A histidine supplies the only aromatic ring in an otherwise largely aliphatic and polar site on this target, an HPt domain-containing protein from an unclassified Arthrobacter. The binder is a helical miniprotein of 83 residues. All structures and outcomes here come from computation, and no affinity has been measured.

Target sequence: MLEGVEDEQLYGELVAIANELADLSSRVRAVCVEAQLRSPSDGLDIPGSLAGVHRALSKAGNSLATTAEAAAMLRLAVGPVPVGAASVRRRAEAVYEHVEEAERLLGTKAGS

Starting binder: MSEEEIKKLSEKHLFFYYMAAFIDAIKSKIEGGFIKGLPKEELKEILEKKAKEIEKLLKFVKNEEMKKDLEEVLKNIKKLAAA

Backbone model:
């Protein structure tokens, strides 16, 4: 019973984290689309530094993938996996930071 | 998208197209694995197919920094496919 409750709590936390990662994925995808629309050419105009945007997007995508991998490993309880969902949530914070950086650099927030 | 159409895109378009495809693959794994409860082997096949599409497009990227970034992306999608 107690282990079953802990397993259900862990599952619920992982689903919540998965929903957050899916939302972050949608935000990264939106930055990709907007960047494509704003500078379809080789960037004779480089407002907001598209080189920085592509790096921020790479970091966001890679951190998303590694965070999703960590969540999958925690669910299976294989290897030296962090003790709980809190560790996976800390990884998700890095994703959030990279996504916000990409959005900031592109200026997708209101006429920046 | 055909190889001829890919050759006409700028490297900036190719990068953002690759990232969008990569993000779609990650989202499929997250939603399919944790939310929908799809079988691991089904998700692996989906991600590997998307990885092959990304790999095909990489040969058209000329900028070495972009190529290295995208190669890391490809490595991580393959790891996620196995997870």
């Amino acid at each position: 019973m107690l282990e079953g409750v802990e397993d259900e709590q862990l599952y619920g936390e992982l689903v919540a984290i998965a929903n957050e990662l899916a939302d972050l994925s949608s935000r990264v995808r939106a930055v990709c689309v907007e960047a494509q629309l704003r500078s379809p050419s080789d960037g004779l105009d480089i407002p907001g530094s598209l080189a920085g945007v592509h790096r921020a997007l790479s970091k966001a995508g890679n951190s998303l993938a590694t965070t999703a991998e960590a969540a999958a490993m925690l669910r299976l309880a294989v290897g030296p996996v962090p003790v709980g969902a809190a560790s996976v949530r800390r990884r998700a914070e890095a994703v959030y930071e990279h996504v916000e950086e990409a959005e900031r650099l592109l200026g997708t927030k209101a006429g920046s | 998208m055909s190889e001829e159409e890919i050759k006409k895109l700028s490297e900036k378009h190719l990068f953002f197209y690759y990232m969008a495809a990569f993000i779609d693959a990650i989202k499929s794994k997250i939603e399919g694995g944790f939310i929908k409860g799809l079988p691991k082997e089904e998700l692996k096949e989906i991600l590997e197919k998307k990885a092959k599409e990304i790999e095909k497009l990489l040969k058209f990227v000329k900028n070495e920094e972009m190529k290295k970034d995208l190669e890391e992306v490809l490595k991580n999608i393959k790891k996620l496919a196995a997870a």

The binder's second helix lies along the target's helices, with F16 near target Q36 and L57 and, farther along, F34 near target A18 and R75. Its fourth helix runs beside target residues from H54 to E69. Each trial mutates the working design, meaning the best binder so far, and is judged against it.

Q: What happens when K27R, in the binder's second helix, is paired with N76D in the fourth?

A: The modelled interaction gets much weaker, and the pair is dropped. Originally, K27 rests against target S25 and hydrogen-bonds to S26, while binder N76 hydrogen-bonds to target N62. The mutant cannot be placed on the target with confidence, so its contacts are unknown, and neither mutation can be blamed alone.

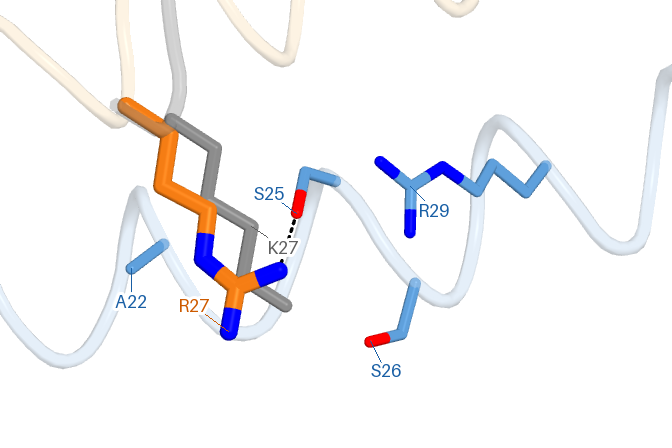
K27R near target A22, S25, S26 and R29, with the old side chain gray, the new one orange and the target's residues blue. The close-ups each come from a single predicted structure, whose polar contacts are dashed; the text goes by what most predictions agree on, which may be fewer bonds.

Q: How does D69Q, in the fourth helix, fare?

A: Predicted affinity falls, so D69 stays. The aspartate sits against target S58, whereas glutamine only grazes S58 and H54. A short, charged side chain may fit here better than a longer, neutral one.

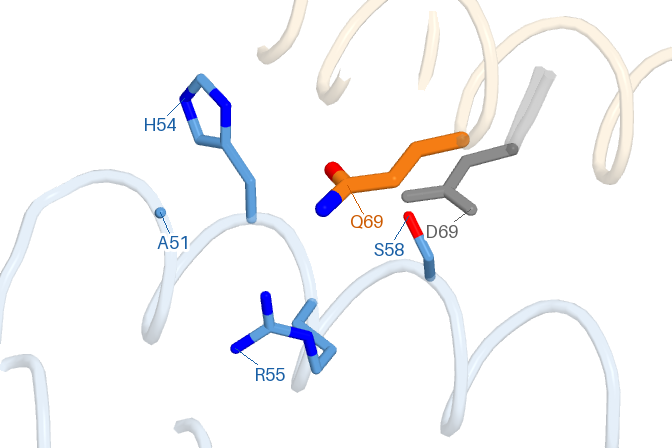
D69Q beside target A51, H54, R55 and S58.

Q: What does removing a side chain with K27G do?

A: It is predicted to weaken binding greatly and is discarded. Glycine loses the hydrogen bond to target S26 and hardly reaches S25. Binder K12 also leaves target L50, and binder A83 leaves target E69. Glycine's flexibility may additionally loosen the helix.

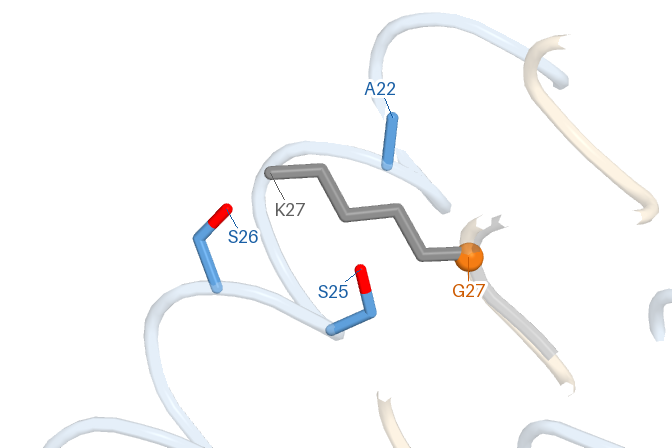
K27G with target A22, S25 and S26.

Q: And K27Q, which puts a neutral amide there?

A: The predicted effect is negative, and lysine remains. Glutamine hydrogen-bonds to target S25, replacing lysine's contact with S25 and its bond to S26. Lysine's longer reach or its charge probably offers something that a hydrogen bond alone does not.

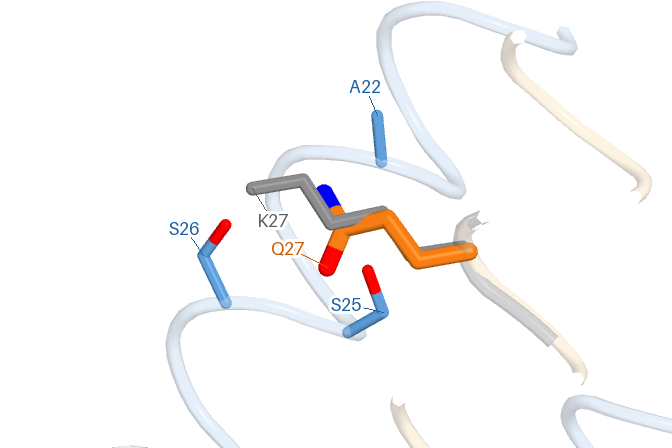
K27Q next to target A22, S25 and S26.

Q: What follows from K12D and G33A, at opposite ends of the second helix?

A: Predicted affinity rises sharply, and both enter the working design. K12 leaned on target L50, while D12 hydrogen-bonds to target H54. A33 keeps glycine's backbone hydrogen bond to target R75 and may steady the helix, as alanine often does.

Elsewhere, binder H13 gains a hydrogen bond to target Q36, binder Y17 meets that same glutamine, and binder I26 reaches target G61, although binder F15 leaves target L57. The credit cannot be divided between the mutations.

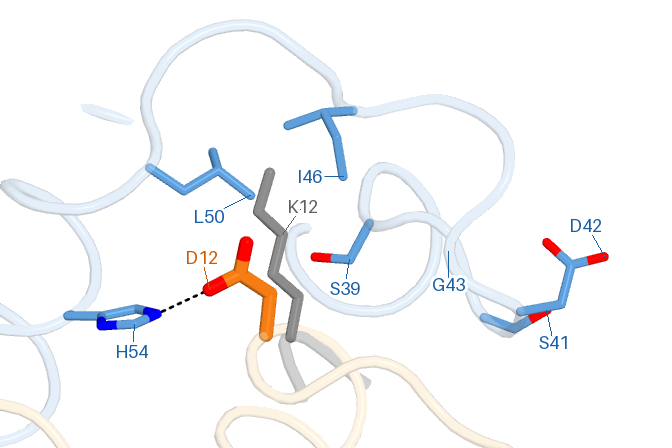
K12D among target S39, S41, D42, G43, I46, L50 and H54.

Q: How do E65N and N76K, both in the fourth helix, compare with this working design?

A: Together they are predicted to be harmful, and neither is kept. E65 forms a salt bridge with target R55, but N65 has no stable partner. K76 lies against target N62 and A65 without asparagine's hydrogen bond to N62. Binder H13 also loses its bond to target Q36. Any of these polar losses could contribute.

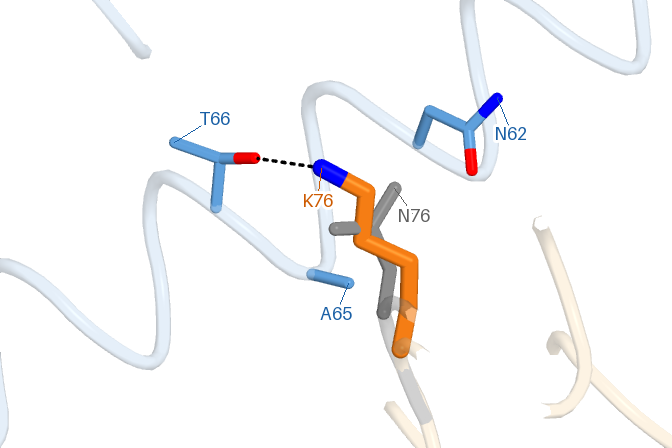
N76K beside target N62, A65 and T66.

Q: What is the effect of E72Y, in the same helix?

A: The modelled interaction gets far weaker, so E72 stays. Glutamate only brushes target N62. Tyrosine makes fuller contact with it, but binder M19 loses target C32. The bulky ring may shift how the helices sit, though the contacts do not explain so large a fall.

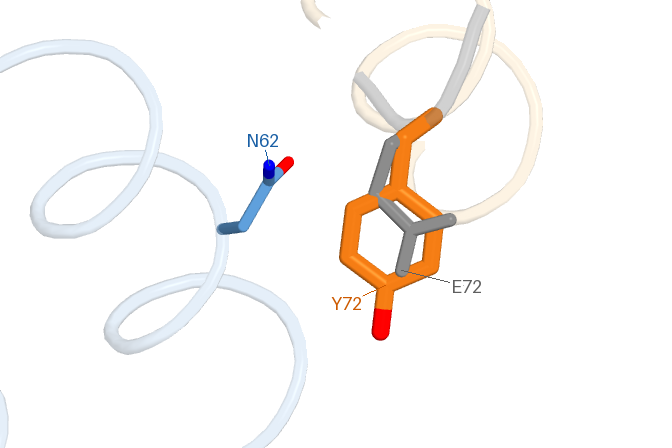
E72Y next to target N62.

Q: What comes of H13Q, early in the second helix?

A: It is predicted to strengthen binding and joins the working design. Histidine lay against target Q36 and hydrogen-bonded to it. Glutamine instead settles against S39 and S41 in a target loop, where a flexible, neutral amide plausibly suits the small polar residues.

Binder K27 also gains target A22, while binder I26 leaves target G61. Target H54 now hydrogen-bonds to binder D69 instead of D12, so the D12 bond seems dispensable.

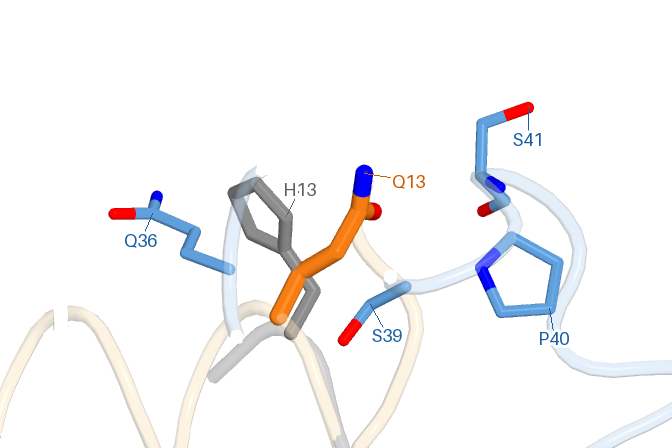
H13Q with target Q36, S39, P40 and S41.

Q: How does M19E, in the middle of that helix, turn out?

A: Predicted affinity falls steeply, and M19 is retained. Methionine nestles against target C32, L57 and S58. Glutamate keeps L57 and hydrogen-bonds to S58 but loses C32, and the bond from binder D69 to target H54 disappears. Placing a charge in this largely nonpolar spot probably costs more than the new bond repays.

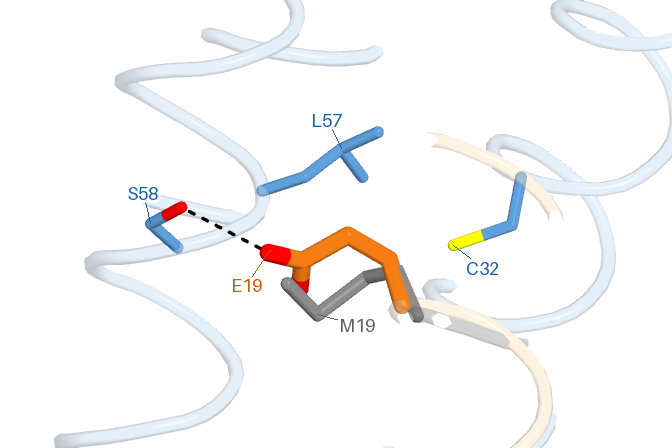
M19E facing target C32, L57 and S58.

Q: What about K29Y in the second helix, together with M66I in the fourth?

A: The predicted effect is negative, and both are set aside. Y29 reaches target A68, where lysine had no lasting contact, and I66 touches target H54 as methionine did. However, binder M19 loses target S58, binder L80 loses target A65, and binder A83 loses target E69. Either mutation could be behind these shifts.

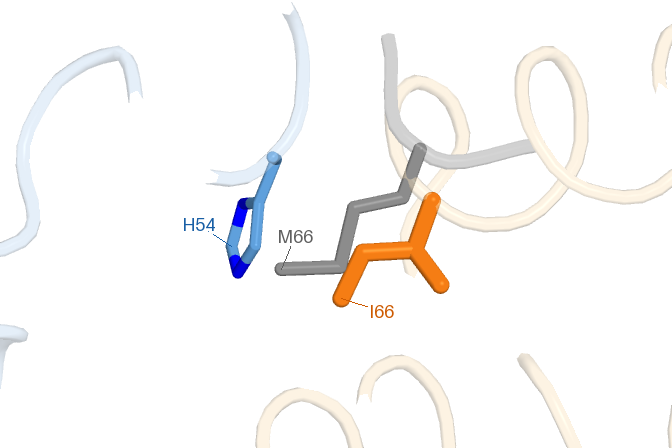
M66I beside target H54.

Q: What happens with valines at two positions, K27V and A33V?

A: They are predicted to weaken binding substantially and are not adopted. V27 scarcely meets target S25 and gives up lysine's contact with A22 and its bond to S26. V33 keeps the backbone bond to target R75 and adds contact with A72. Losing lysine fits the earlier results at position 27, but V33 may share the blame, since valine's branching is unfavorable in helices.

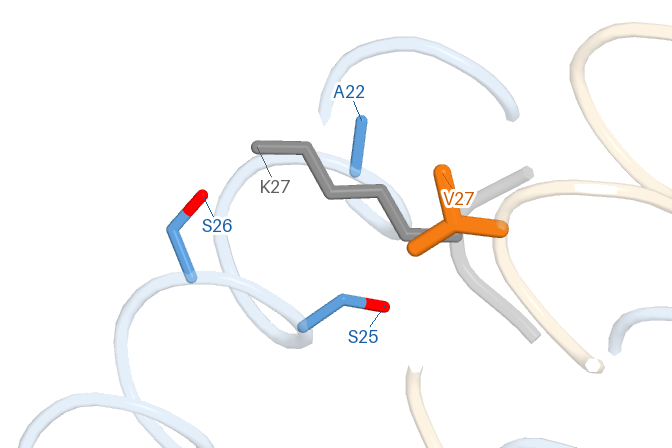
K27V near target A22, S25 and S26.

Q: Does Y17Q, in the second helix, change the prediction?

A: The modelled interaction gets weaker, so Y17 stays. Tyrosine lies against target Q36, which glutamine only skims, suggesting that the broad ring gives useful cover. Binder D12 regains its bond to target H54, but binder D69 loses its own, and binder S10 loses a hydrogen bond to the backbone of target P40.

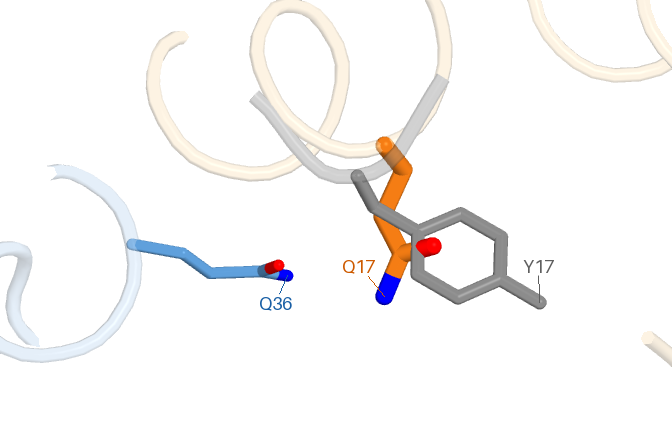
Y17Q next to target Q36.

Q: How does the nonpolar replacement Q13L perform?

A: Predicted affinity falls, and Q13 is kept. Leucine touches target Q36 and S39 in place of glutamine's S39 and S41. The bond from binder S10 to target P40 goes, as do binder M19's contacts with target C32 and S58. New hydrogen bonds at binder D12 and F16 apparently do not compensate, and the loop may prefer a polar neighbor.

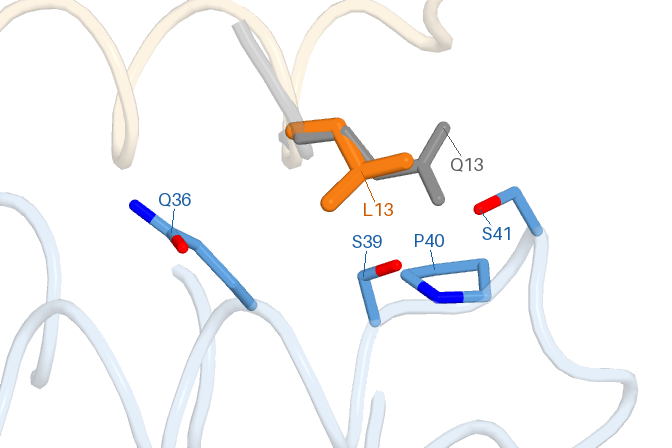
Q13L with target Q36, S39, P40 and S41.

Q: What results from shortening a side chain with M19A?

A: It is predicted to be very harmful and is discarded. Alanine is almost out of reach of target C32 and L57 and loses S58, while binder F16 slips away from target L50. Taken with M19E, this suggests that the position needs both length and nonpolar character.

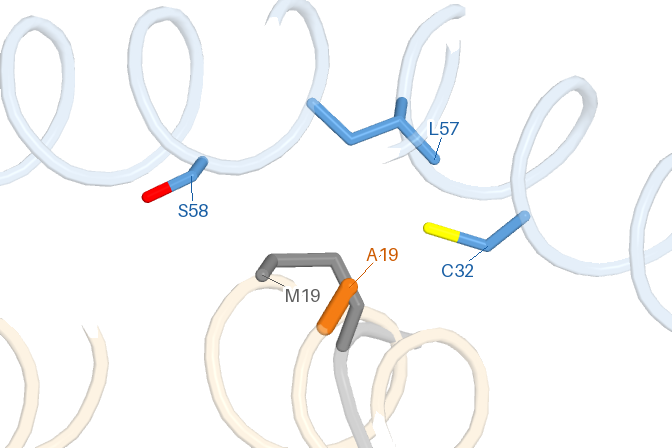
M19A facing target C32, L57 and S58.

Q: What does swapping isomers with L80I, late in the fourth helix, do?

A: The predicted effect is strongly negative, so L80 remains. Leucine spans target A65, A68 and E69, but isoleucine holds only A65. Binder M19 also loses target L57 and S58. Branching closer to the backbone probably fits this alanine-rich surface poorly, even though the size is unchanged.

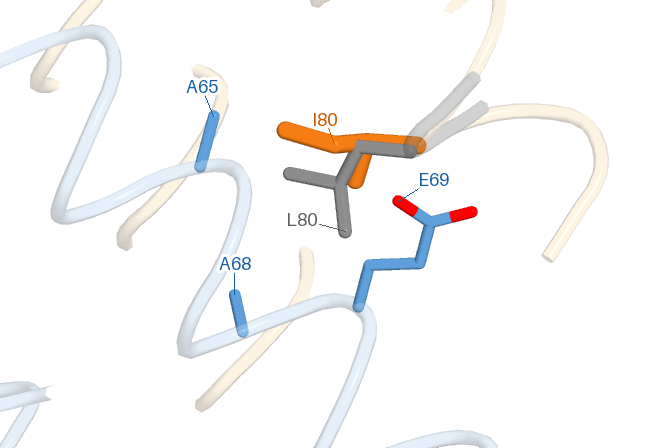
L80I beside target A65, A68 and E69.

Q: How does adding a charge with Q13E fare?

A: It is predicted to weaken binding and is left out. Glutamate makes only glancing contact with target Q36 and S39 and loses S41, and the bond from binder S10 to target P40 again disappears. Because the two side chains are so alike in shape, the charge or the loss of the amide's hydrogen-bond donor is the likely cause.

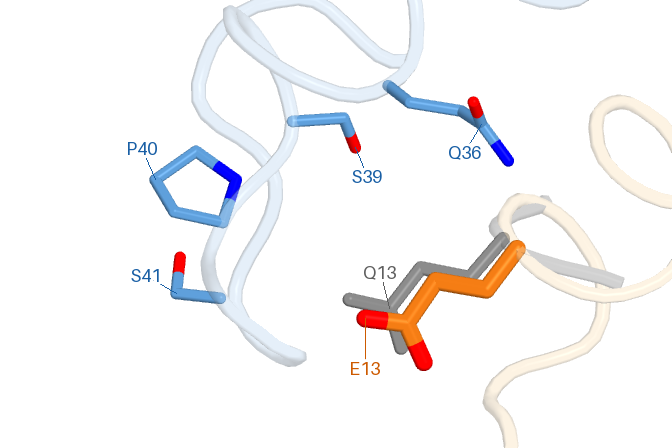
Q13E among target Q36, S39, P40 and S41.

Q: What is the outcome of G37P, in a binder loop, with A51I in the third helix?

A: The pair is predicted to be harmless but no real help, and the working design is unchanged. Neither original residue holds a steady contact. P37 just brushes target Y11, and I51 stays clear of the target. Binder M19 loses its contacts while binder D12, F15 and I35 gain some, so a shift in contacts need not change the outcome.

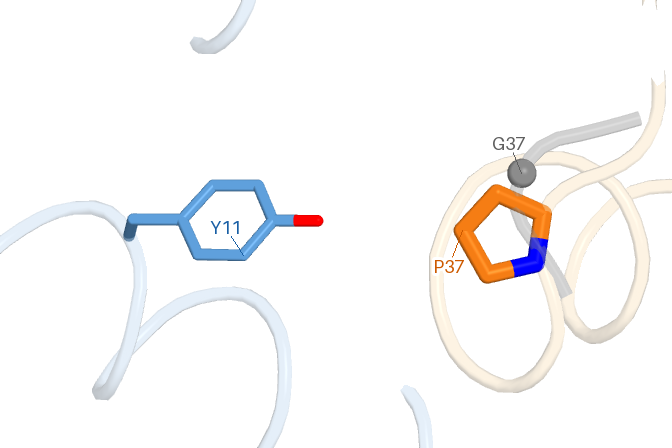
G37P near target Y11.

Q: What happens with F15M, in the second helix?

A: The modelled interaction gets weaker, and F15 stays. Both side chains lie against target H54, but a flat ring may suit the histidine better than a flexible chain. Binder M19, K27 and I35 also lose target C32, A22 and A18, respectively.

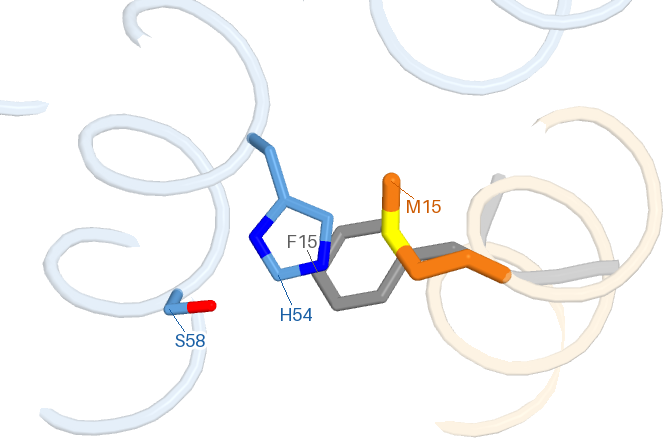
F15M beside target H54 and S58.

The best design overall carries K12D, H13Q and G33A. Its predicted binding is far stronger than that of the start, and its interface is modelled with confidence.

Final binder: MSEEEIKKLSEDQLFFYYMAAFIDAIKSKIEGAFIKGLPKEELKEILEKKAKEIEKLLKFVKNEEMKKDLEEVLKNIKKLAAA

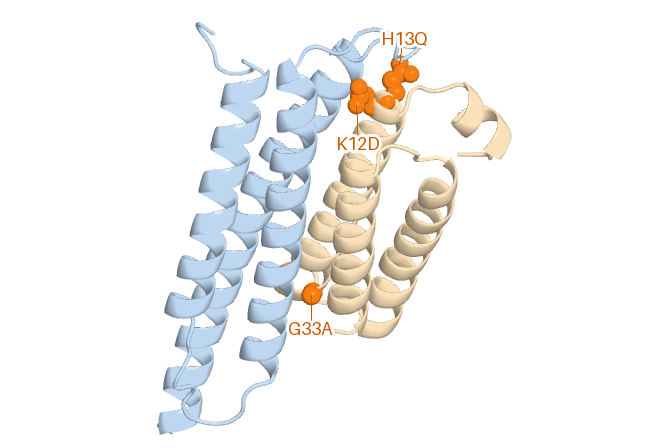
The whole final complex, with the target pale blue, the binder pale orange and the side chains that differ from the start as orange spheres.

For this target, the predictions favor a long nonpolar side chain at binder position 19, facing target C32 and L57, and leucine at 80, over target A65 and A68. They favor rings at binder 15 and 17, against target H54 and Q36. Binder F16, F22, I23, I26, I30 and F34 form the rest of the nonpolar face, though none was varied, nor was binder D24, which pairs with target R29.

Among polar positions, they favor lysine at binder 27 for target S25 and S26, glutamine at 13 for the target's serine-bearing loop, and aspartate at 69 for target H54 and S58. D12 and A33 are supported only as a pair, and E65 and N76 were replaced only in combinations. The predictions argue against shortening the side chains at binder 19 or 27, acidic residues at 13 or 19, tyrosine at 72 and isoleucine at 80.